# Designing a minibinder against a CHC2 zinc finger protein

The target was a zinc finger CHC2-type domain-containing protein from Alphaproteobacteria bacterium BRH_c36.

Target sequence: MVRAMKRTTTMTVLDNIKASVPIDIALAHYGITLKVSGNRLTGVCPIHHGSNKRAFVVSADRRAWYCFGDCRRGGSVLDLVMTLENCSLSEAGDRLADRYGVKP

Starting minibinder sequence: DDNLTLEQVAKIIEKAKDPKEIKRYLRLFLRLLRRQRGQAGKYGTKVVRIMAKKQGFDQKDVEKIIKAFKNPEEAYKEVSQMLVFFLHLLNNQ

Structure prediction before any mutation:
């Protein structure tokens, strides 16, 4: 038993998580609400917490984010959880799957 | 077309107005760039600037990001991440 059984499931589960968990829903777990602004959502970056209230941008499809402020990085919902909770990709996947009921 | 160069695709993206056309050629650009990762600093940043302008982002913020790239591998990683973000901005309803 039985770490070999995780390899294929990890790839499929991570793809399902990215498709199933919108970034704005994931942010609500931390008490963060973004403002709708045209084809995107914007707000203060939850990672570096700077004064620019438009630095953090989430795409209209809710599947990608980018911080144009001091972070100067972006990613998927998995990257967001890894950063905010200081955890591995595998842990972020497990947490999101449990939190939002995403099944493999 | 796979016979297009990175520069030719960048010019098509720059002139395109239809979001569907922009998405098609941005996807092609990412595929070609993956095969030519060393070109990210040159042609990758050109397309990043084009897309940021089309989407109304502050060019000063974009230039700070581009200036922070330390090596070709970082440039490829960061350019790819920004271009994927721009694809998602175009996906929408």
């Amino acid at each position: 038993m039985v770490r070999a059984m995780k390899r294929t499931t990890t790839m499929t589960v991570l793809d399902n998580i990215k498709a199933s968990v919108p970034i704005d829903i994931a942010l609500a777990h931390y008490g963060i609400t973004l403002k709708v602004s045209g084809n995107r959502l914007t707000g203060v970056c939850p990672i570096h917490h700077g004064s620019n209230k438009r630095a953090f941008v989430v795409s209209a499809d809710r599947r990608a984010w980018y911080c144009f402020g001091d972070c100067r990085r972006g990613g998927s919902v998995l990257d967001l959880v890894m950063t905010l909770e200081n955890c591995s990709l595998s842990e972020a996947g497990d947490r999101l799957a449990d939190r939002y009921g995403v099944k493999p | 077309d796979d016979n297009l160069t990175l520069e030719q695709v960048a010019k098509i993206i720059e002139k395109a107005k239809d979001p569907k056309e922009i998405k098609r050629y941005l996807r092609l650009f990412l595929r070609l760039l993956r095969r030519q990762r060393g070109q990210a600093g040159k042609y990758g940043t050109k397309v990043v600037r084009i897309m940021a302008k089309k989407q109304g982002f502050d060019q000063k913020d974009v230039e700070k990001i581009i200036k922070a790239f330390k090596n070709p591998e970082e440039a490829y990683k960061e350019v790819s991440q920004m271009l994927v973000f721009f694809l998602h901005l175009l996906n929408n309803q």

All structures and binding changes described here were computed predictions for each variant, and none was measured.

## Binder helix 5 and the target's aromatic residues

The first mutant carried M82L in helix 5 of the binder, and the modelled interaction got stronger. Met82 had rested against the target's Tyr66, whereas Leu82 reached both Tyr66 and Phe68. A branched hydrophobic side chain probably fitted this pair of rings better than flexible methionine. This mutant became the best design so far.

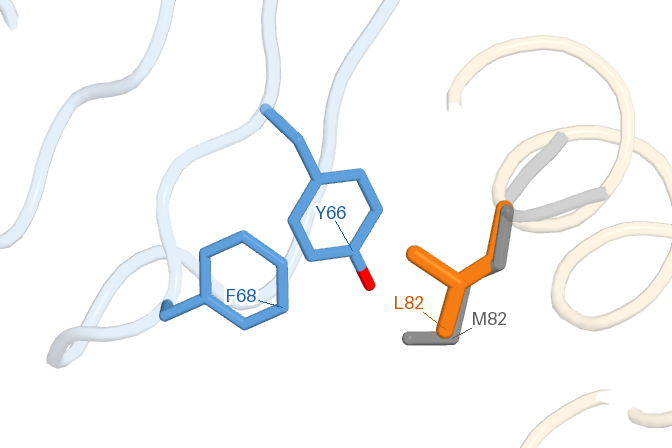
M82L beside Tyr66 and Phe68, with the old side chain in gray, the new one in orange and the target's residues in blue. Dashes in these pictures mark polar contacts in a single prediction; the discussion ignores those that don't recur across predictions.

Together, Q55W, Q81K and L82D were predicted to destabilize the complex greatly. The model could not place this binder reliably, so its contacts were unknown. Previously, binder Gln55 in helix 3 had hydrogen-bonded to target Arg40, and binder Gln81 in helix 5 to the backbone of target Gly74. Putting a charged aspartate against the target's aromatic pair was a plausible cause, though it was not tested alone.

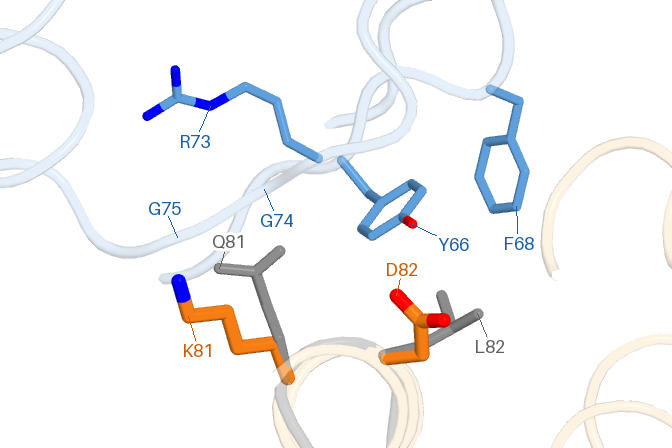
L82D and Q81K laid onto the earlier design's pose, near target Tyr66, Phe68 and Gly74.

## The far end of helix 5 and its neighbours

With I65V in helix 4 and L89Q and N92G in helix 5, the modelled interaction grew stronger. Binder Val65 kept isoleucine's contacts with target Tyr66, Phe68 and Arg72, and position 92 remained peripheral. Binder Leu89 had lain against target Arg40 and Ser59; Gln89 stayed against Arg40 and hydrogen-bonded to Asn39 and the backbone of Ala60. An amide seemed well suited to this polar patch, although the credit could not be divided.

Elsewhere, binder Gly56 gained a backbone hydrogen bond to target Arg40, and binder Asp61 and Ala68 met target Phe68 and Arg72, respectively. The binder's Gln55 lost a hydrogen bond to Arg40, and its Phe85 left Phe68. All three mutations were carried forward.

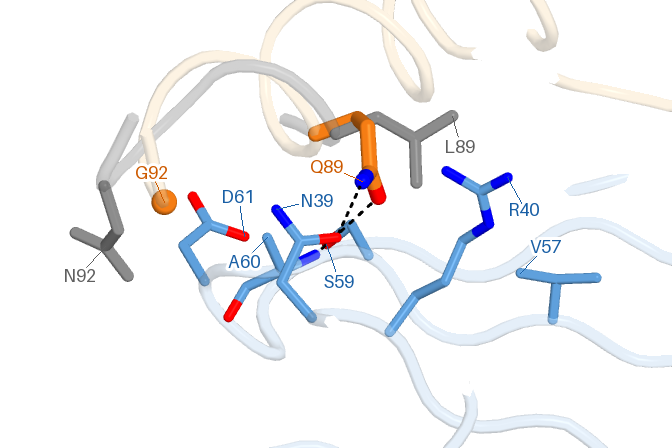
L89Q and N92G with target Asn39, Arg40, Ser59, Ala60 and Asp61.

The next mutant combined V65D, F85Y, H88R and Q89Y, and its modelled interaction was much weaker. No dependable binding arrangement emerged. In the best design so far, binder Phe85 in helix 5 covered the target's Val57, Val58, Ser59, Ala64, Trp65 and Tyr66, while binder His88 hydrogen-bonded to target Asp61. An added hydroxyl at 85 or a charge at 65 could each have disturbed a largely nonpolar contact.

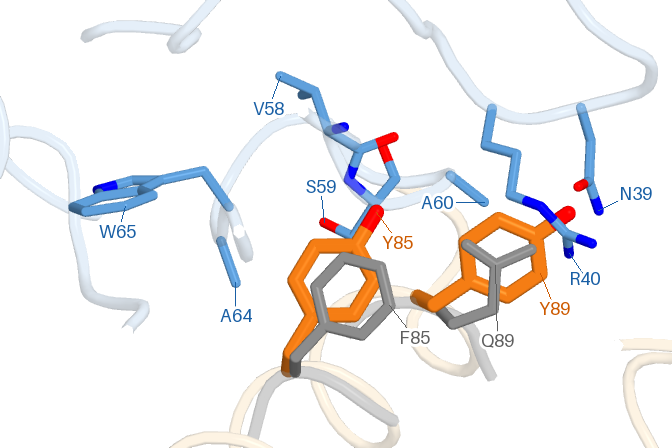
F85Y and Q89Y laid onto the earlier design's pose, near target Asn39, Arg40, Ser59, Ala64 and Trp65.

F57D, Q81S, Q89D and Q93I were predicted to destabilize the complex. Phe57, in the binder loop after helix 3, had touched target Arg40, Val57 and Phe68. Aspartate there kept only a salt bridge to Arg40. Binder Asp89 also paired with Arg40 but lost the bond to target Asn39, while binder Ser81 still bonded to target Gly74 and Ile93 stayed at the fringe. The new salt bridges apparently could not make up for the missing ring and the lost backbone bonds from binder residues 55 and 56 to Arg40.

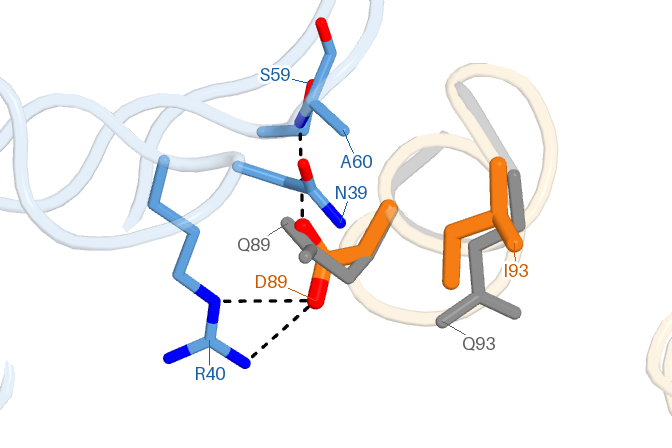
Q89D and Q93I with target Asn39, Arg40, Ser59 and Ala60.

On its own, H88R weakened the modelled interaction. Binder Arg88 touched target Asp61, Arg63 and Ala64, as histidine had, and replaced the hydrogen bond to Asp61 with a salt bridge. Binder Gly56, however, lost its bond to target Arg40. The compact histidine ring may simply have fitted better, showing that an opposite charge need not improve on an existing hydrogen bond.

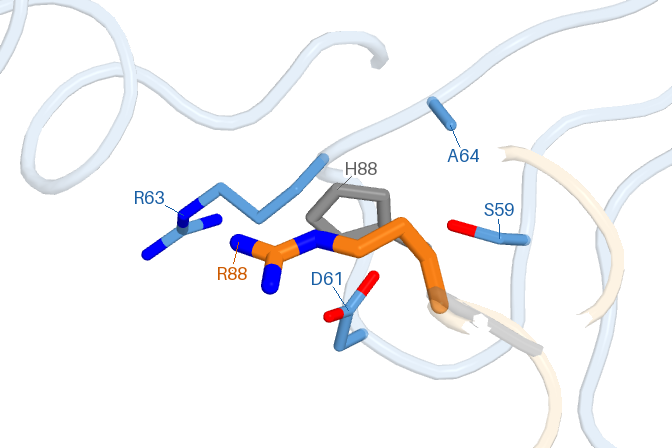
H88R among target Ser59, Asp61, Arg63 and Ala64.

A mutant bearing G41P, V65I, L82M and Q89L also had a weaker modelled interaction. Position 41, in binder helix 3, made no lasting target contact with either residue, and the other mutations restored starting residues. Binder Ile65 kept valine's partners, but Met82 lost target Phe68, and Leu89 lost the bonds to target Asn39 and Ala60. This agreed with the earlier gains, although proline might also have strained its helix.

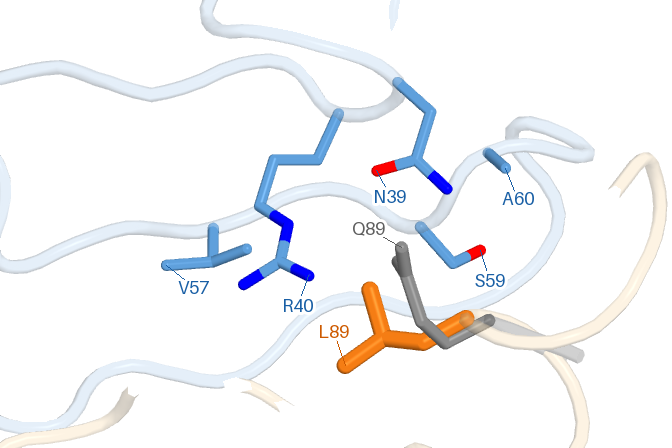
Q89L with target Asn39, Arg40, Ser59 and Ala60.

## Around target Arg40 and the adjoining strands

Q55E alone left the modelled interaction essentially unchanged. Like glutamine, binder Glu55 bonded to target Arg40 through the backbone, which may explain why the new charge mattered little. Binder Glu78 gained a salt bridge to target Arg72, while binder Val65 lost touch with that arginine. The best design so far kept Gln55.

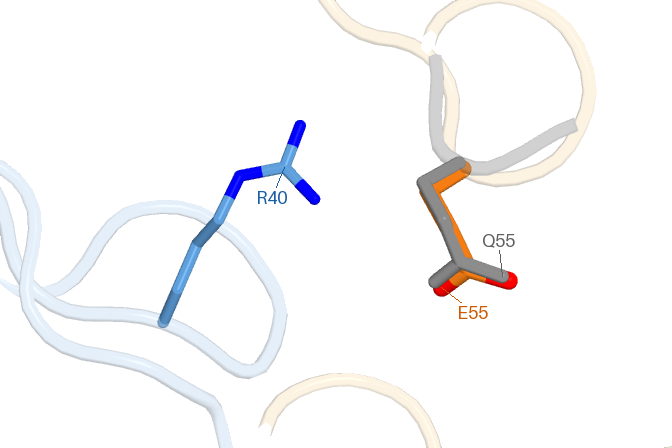
Q55E beside target Arg40.

For F57Y, V62W and F85I, the prediction was a large destabilization of the complex. Binder Tyr57 retained target Arg40 and Phe68 but lost Val57, and binder Ile85 kept most of phenylalanine's neighbours but lost target Val58. Position 62, in binder helix 4, only grazed target Phe68 before and after. These modest contact changes did not fully explain the drop; isoleucine may have covered the strands less snugly than a flat ring.

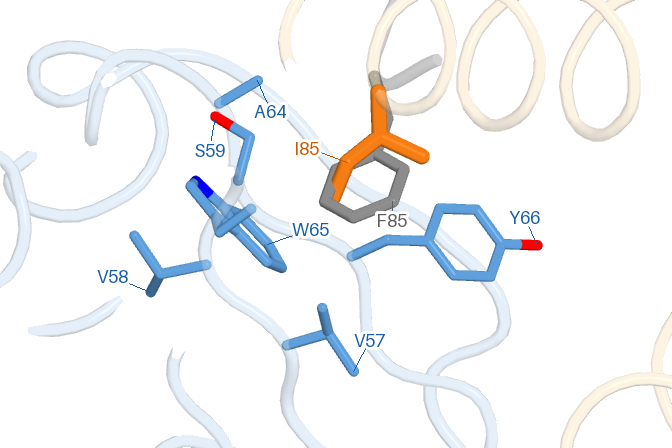
F85I against target Val57, Val58, Ser59, Ala64, Trp65 and Tyr66.

The modelled interaction became far weaker with V65I, L82M, H88I and G92N. Binder Ile88 touched only target Ala64, giving up Arg63 and the hydrogen bond to Asp61. Binder Ile65 lost target Tyr66, and binder Met82 again lost target Phe68. Closer contact of binder Asn92 with target Ala60 and Asp61 did not compensate. Leaving the target's aspartate without its histidine partner probably contributed.

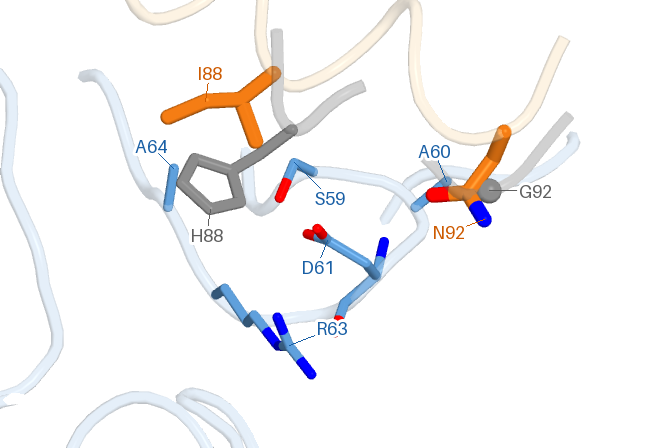
H88I and G92N near target Ala60, Asp61, Arg63 and Ala64.

F57W, D61M, A68Q and L82W together were predicted to destabilize the complex severely. The binder's two tryptophans and Met61 kept the partners of the residues they replaced, and its Gln68 added a hydrogen bond to target Arg72. Yet binder Gly56 lost target Arg40, and binder Val65 lost target Phe68. The larger side chains may have crowded the area around Phe68, displacing their neighbours.

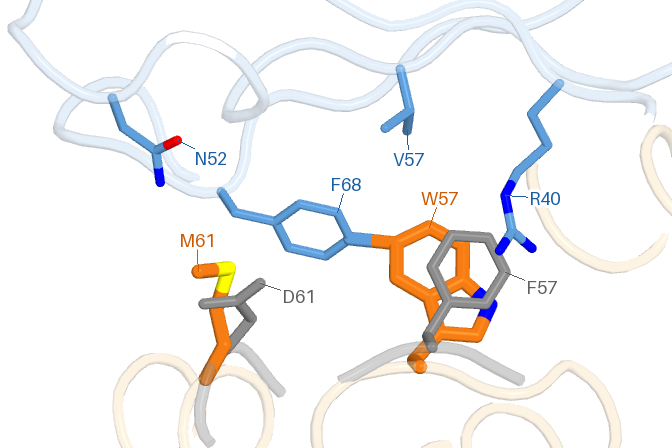
F57W and D61M with target Arg40, Asn52, Val57 and Phe68.

Combining H88R, Q89F and N91R gave a weaker modelled interaction. Binder His88 and Asn91 had both hydrogen-bonded to target Asp61, but Arg88 now touched only target Ala64, and Arg91 hardly reached the aspartate. Binder Phe89 lay against target Asn39, Arg40 and Ser59 without glutamine's hydrogen bonds, and binder Phe85 lost target Val58 and Ser59. Shorter polar residues appeared to suit this edge better.

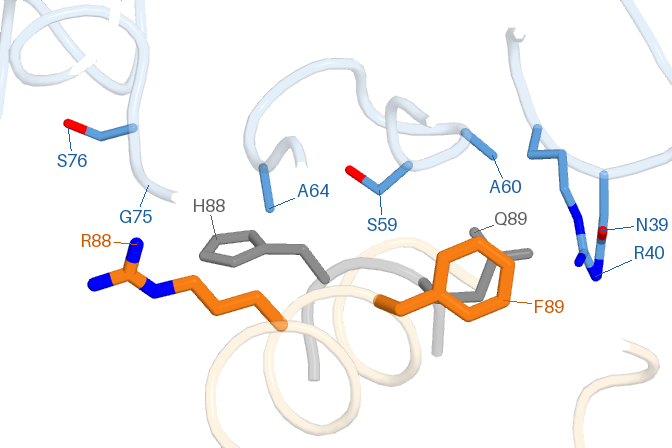
Q89F and H88R near target Asn39, Arg40, Ser59 and Ala64.

A much weaker modelled interaction followed from F57W, L82H and Q89L. The binder's position was too uncertain for contacts to be read. Chemically, the mutant enlarged the ring beside target Arg40, put a polar residue against target Tyr66 and Phe68, and removed the amide facing target Asn39. Any of these could have contributed.

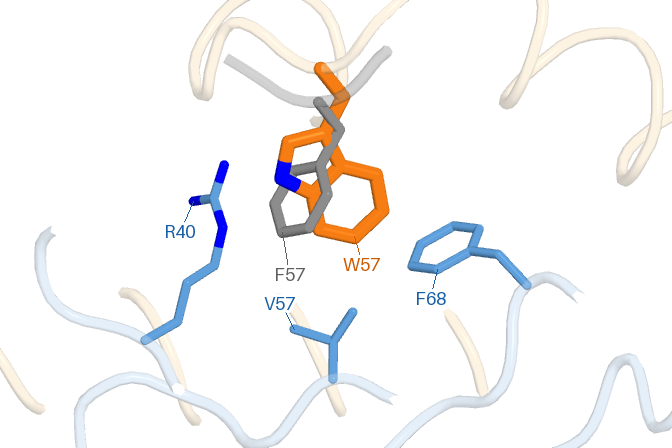
F57W laid onto the earlier design's pose, beside target Arg40, Val57 and Phe68.

The set F57L, Q81N and Q89Y was likewise predicted to destabilize the complex greatly. Binder Leu57 retained only target Phe68, and the shorter binder Asn81 lost the hydrogen bond to target Gly74. Binder Tyr89 bonded to target Arg40 in place of Asn39 and Ala60. As with aspartate at 57, binder residues 55 and 56 lost their backbone bonds to Arg40, suggesting that the ring helped hold the loop in place.

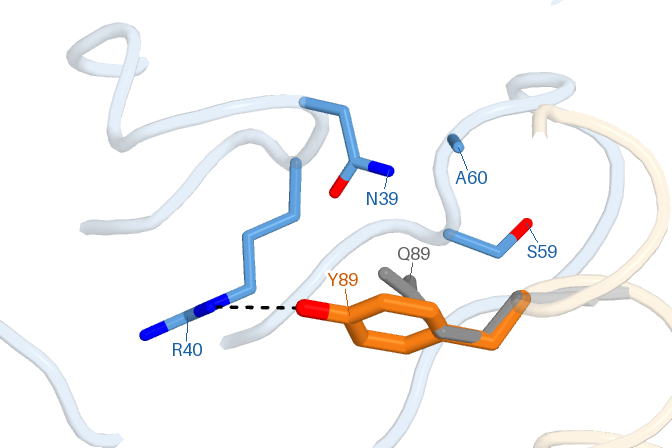
Q89Y with target Asn39, Arg40, Ser59 and Ala60.

## Binder helices 4 and 5 around target Tyr66 and Phe68

With G56E, D61E, A68S and L82Y, the modelled interaction weakened sharply. Binder Glu56 lost glycine's backbone bond to target Arg40, and binder Glu61 only skimmed target Phe68. The binder's Ser68 and Tyr82 kept their predecessors' partners. Glycine can adopt backbone shapes that other residues resist, so replacing it may have distorted the loop, but that mutation was not isolated.

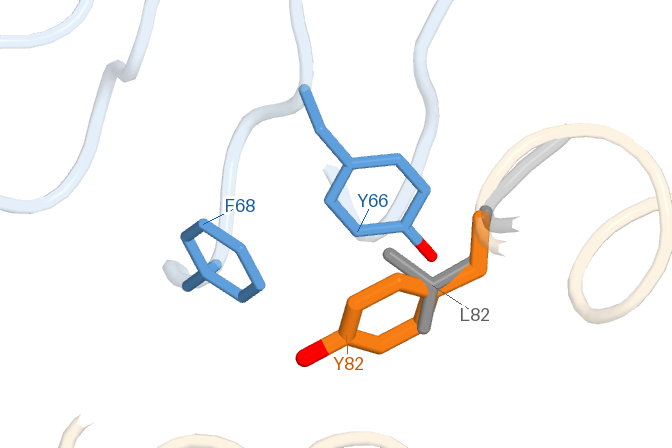
L82Y against target Tyr66 and Phe68.

Q81S, L82H and F85S were predicted to cause a major destabilization of the complex. The binder settled in a different orientation, with its Ser81, His82 and Ser85 all near target Arg72, and His82 hydrogen-bonded to target Tyr66. Of the broad target surface that Phe85 had covered, serine retained only Tyr66. Losing the large hydrophobic ring probably removed an anchor for helix 5.

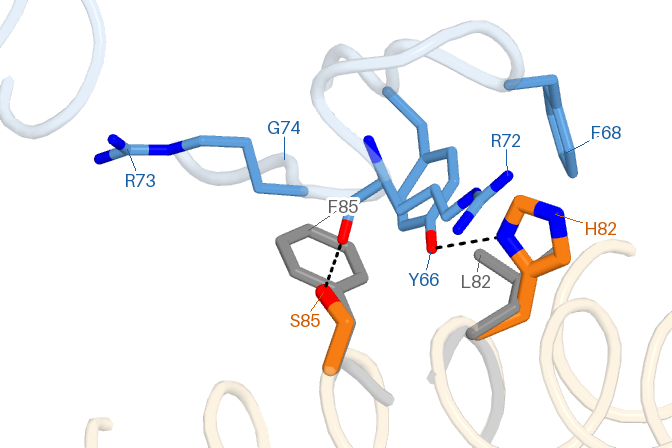
F85S and L82H near target Tyr66, Phe68 and Arg72, with the old binder laid onto the new pose.

The mutant with D61M, A68T, L82F and N91E showed a weaker modelled interaction. The binder's Met61, Thr68 and Phe82 preserved the existing contacts around target Phe68, Arg72 and Tyr66. Binder Glu91 still touched target Asp61 but had lost asparagine's hydrogen bond. Bringing these like charges together was a plausible cost, though the bulkier residues may have mattered too.

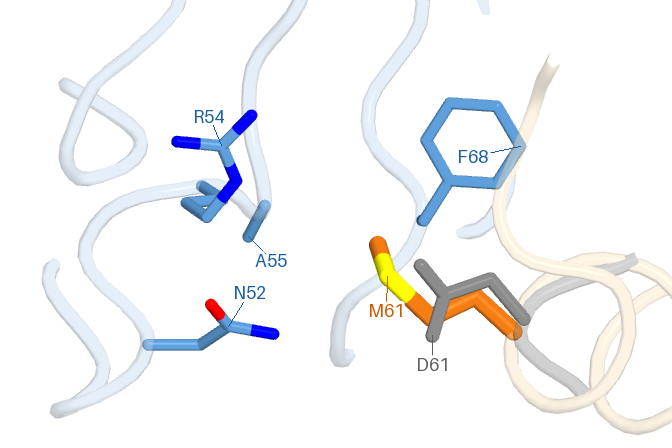
D61M near target Asn52, Arg54, Ala55 and Phe68.

When F57A, V65R, L82M and F85H were combined, the modelled interaction became much weaker. The model found no trustworthy placement for the binder. The main hydrophobic contacts had all been altered at once: the ring at binder position 57 was gone, the ring at 85 was polar, and a positive charge at 65 replaced a valine that had touched target Arg72.

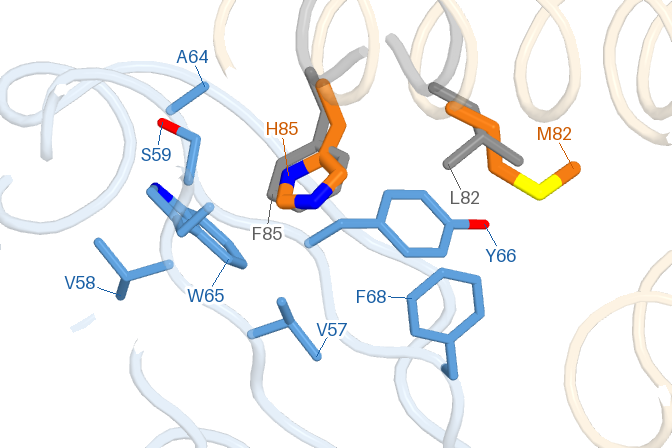
F85H and L82M laid onto the earlier design's pose, near target Val57, Trp65, Tyr66 and Phe68.

Q55E, D61E, K64R and E78T were predicted to stabilize the complex. Binder Glu55 kept the backbone bond to target Arg40, and binder Glu61 still rested on target Phe68. The binder's Arg64 in helix 4 and Thr78 in helix 5 only brushed target Arg72 and Tyr66, respectively. Binder Gln81 newly touched Tyr66, but the contacts otherwise explained little of the gain. Since Q55E had been neutral alone, the benefit presumably involved the other mutations. All four were kept.

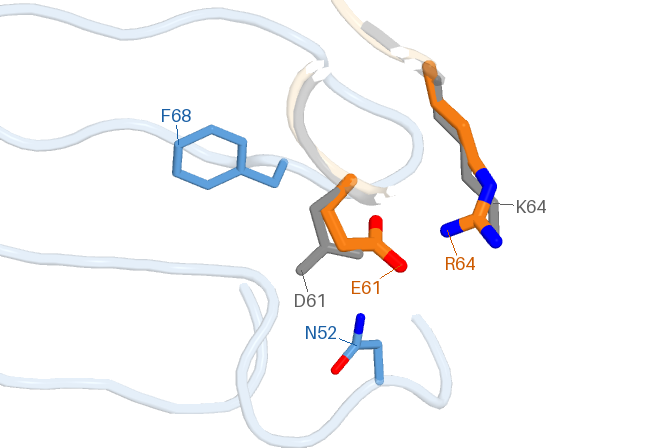
D61E and K64R with target Asn52 and Phe68.

## The interface as a whole

That last mutant was the best overall, with a confidently modelled interface and a predicted interaction far stronger than the starting design's. It carried Q55E, D61E, K64R, I65V, E78T, M82L, L89Q and N92G.

Final sequence: DDNLTLEQVAKIIEKAKDPKEIKRYLRLFLRLLRRQRGQAGKYGTKVVRIMAKKEGFDQKEVERVIKAFKNPEEAYKTVSQLLVFFLHQLNGQ

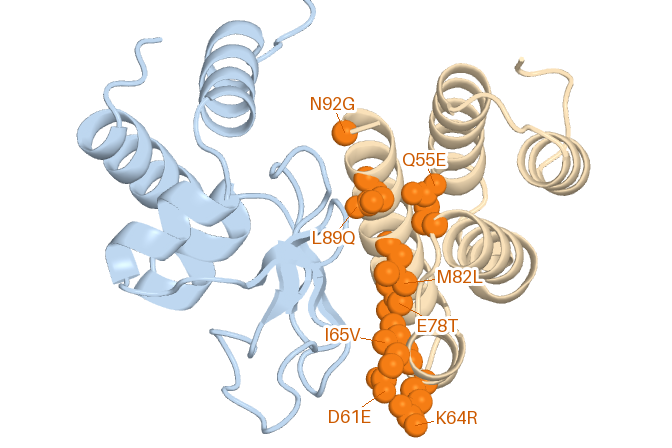
The final complex, with the target in pale blue, the binder in pale orange and side chains that differ from the start as orange spheres.

The predictions favored a hydrophobic centre of well-matched size. On the binder, this meant phenylalanine at 85 across the target's strands, phenylalanine at 57 against target Arg40, Val57 and Phe68, and leucine at 82 and valine at 65 against target Tyr66 and Phe68. Only Leu82 was supported by a single mutation; the others were inferred from combinations.

Around that centre, the predictions favored neutral hydrogen-bonding groups: binder His88 and Asn91 for target Asp61, binder Gln89 for target Asn39 and the Ala60 backbone, and binder Gln81 for the target's Gly74 backbone. Binder Gly56 bonded to target Arg40 through the backbone, as did position 55, which accepted glutamine or glutamate.

The predictions argued against arginine at binder position 88 and, less directly, against charged or polar residues in the centre, larger rings at 57 or 82, and replacing Gly56. They favored preserving close fit and existing hydrogen bonds over trading them for new salt bridges.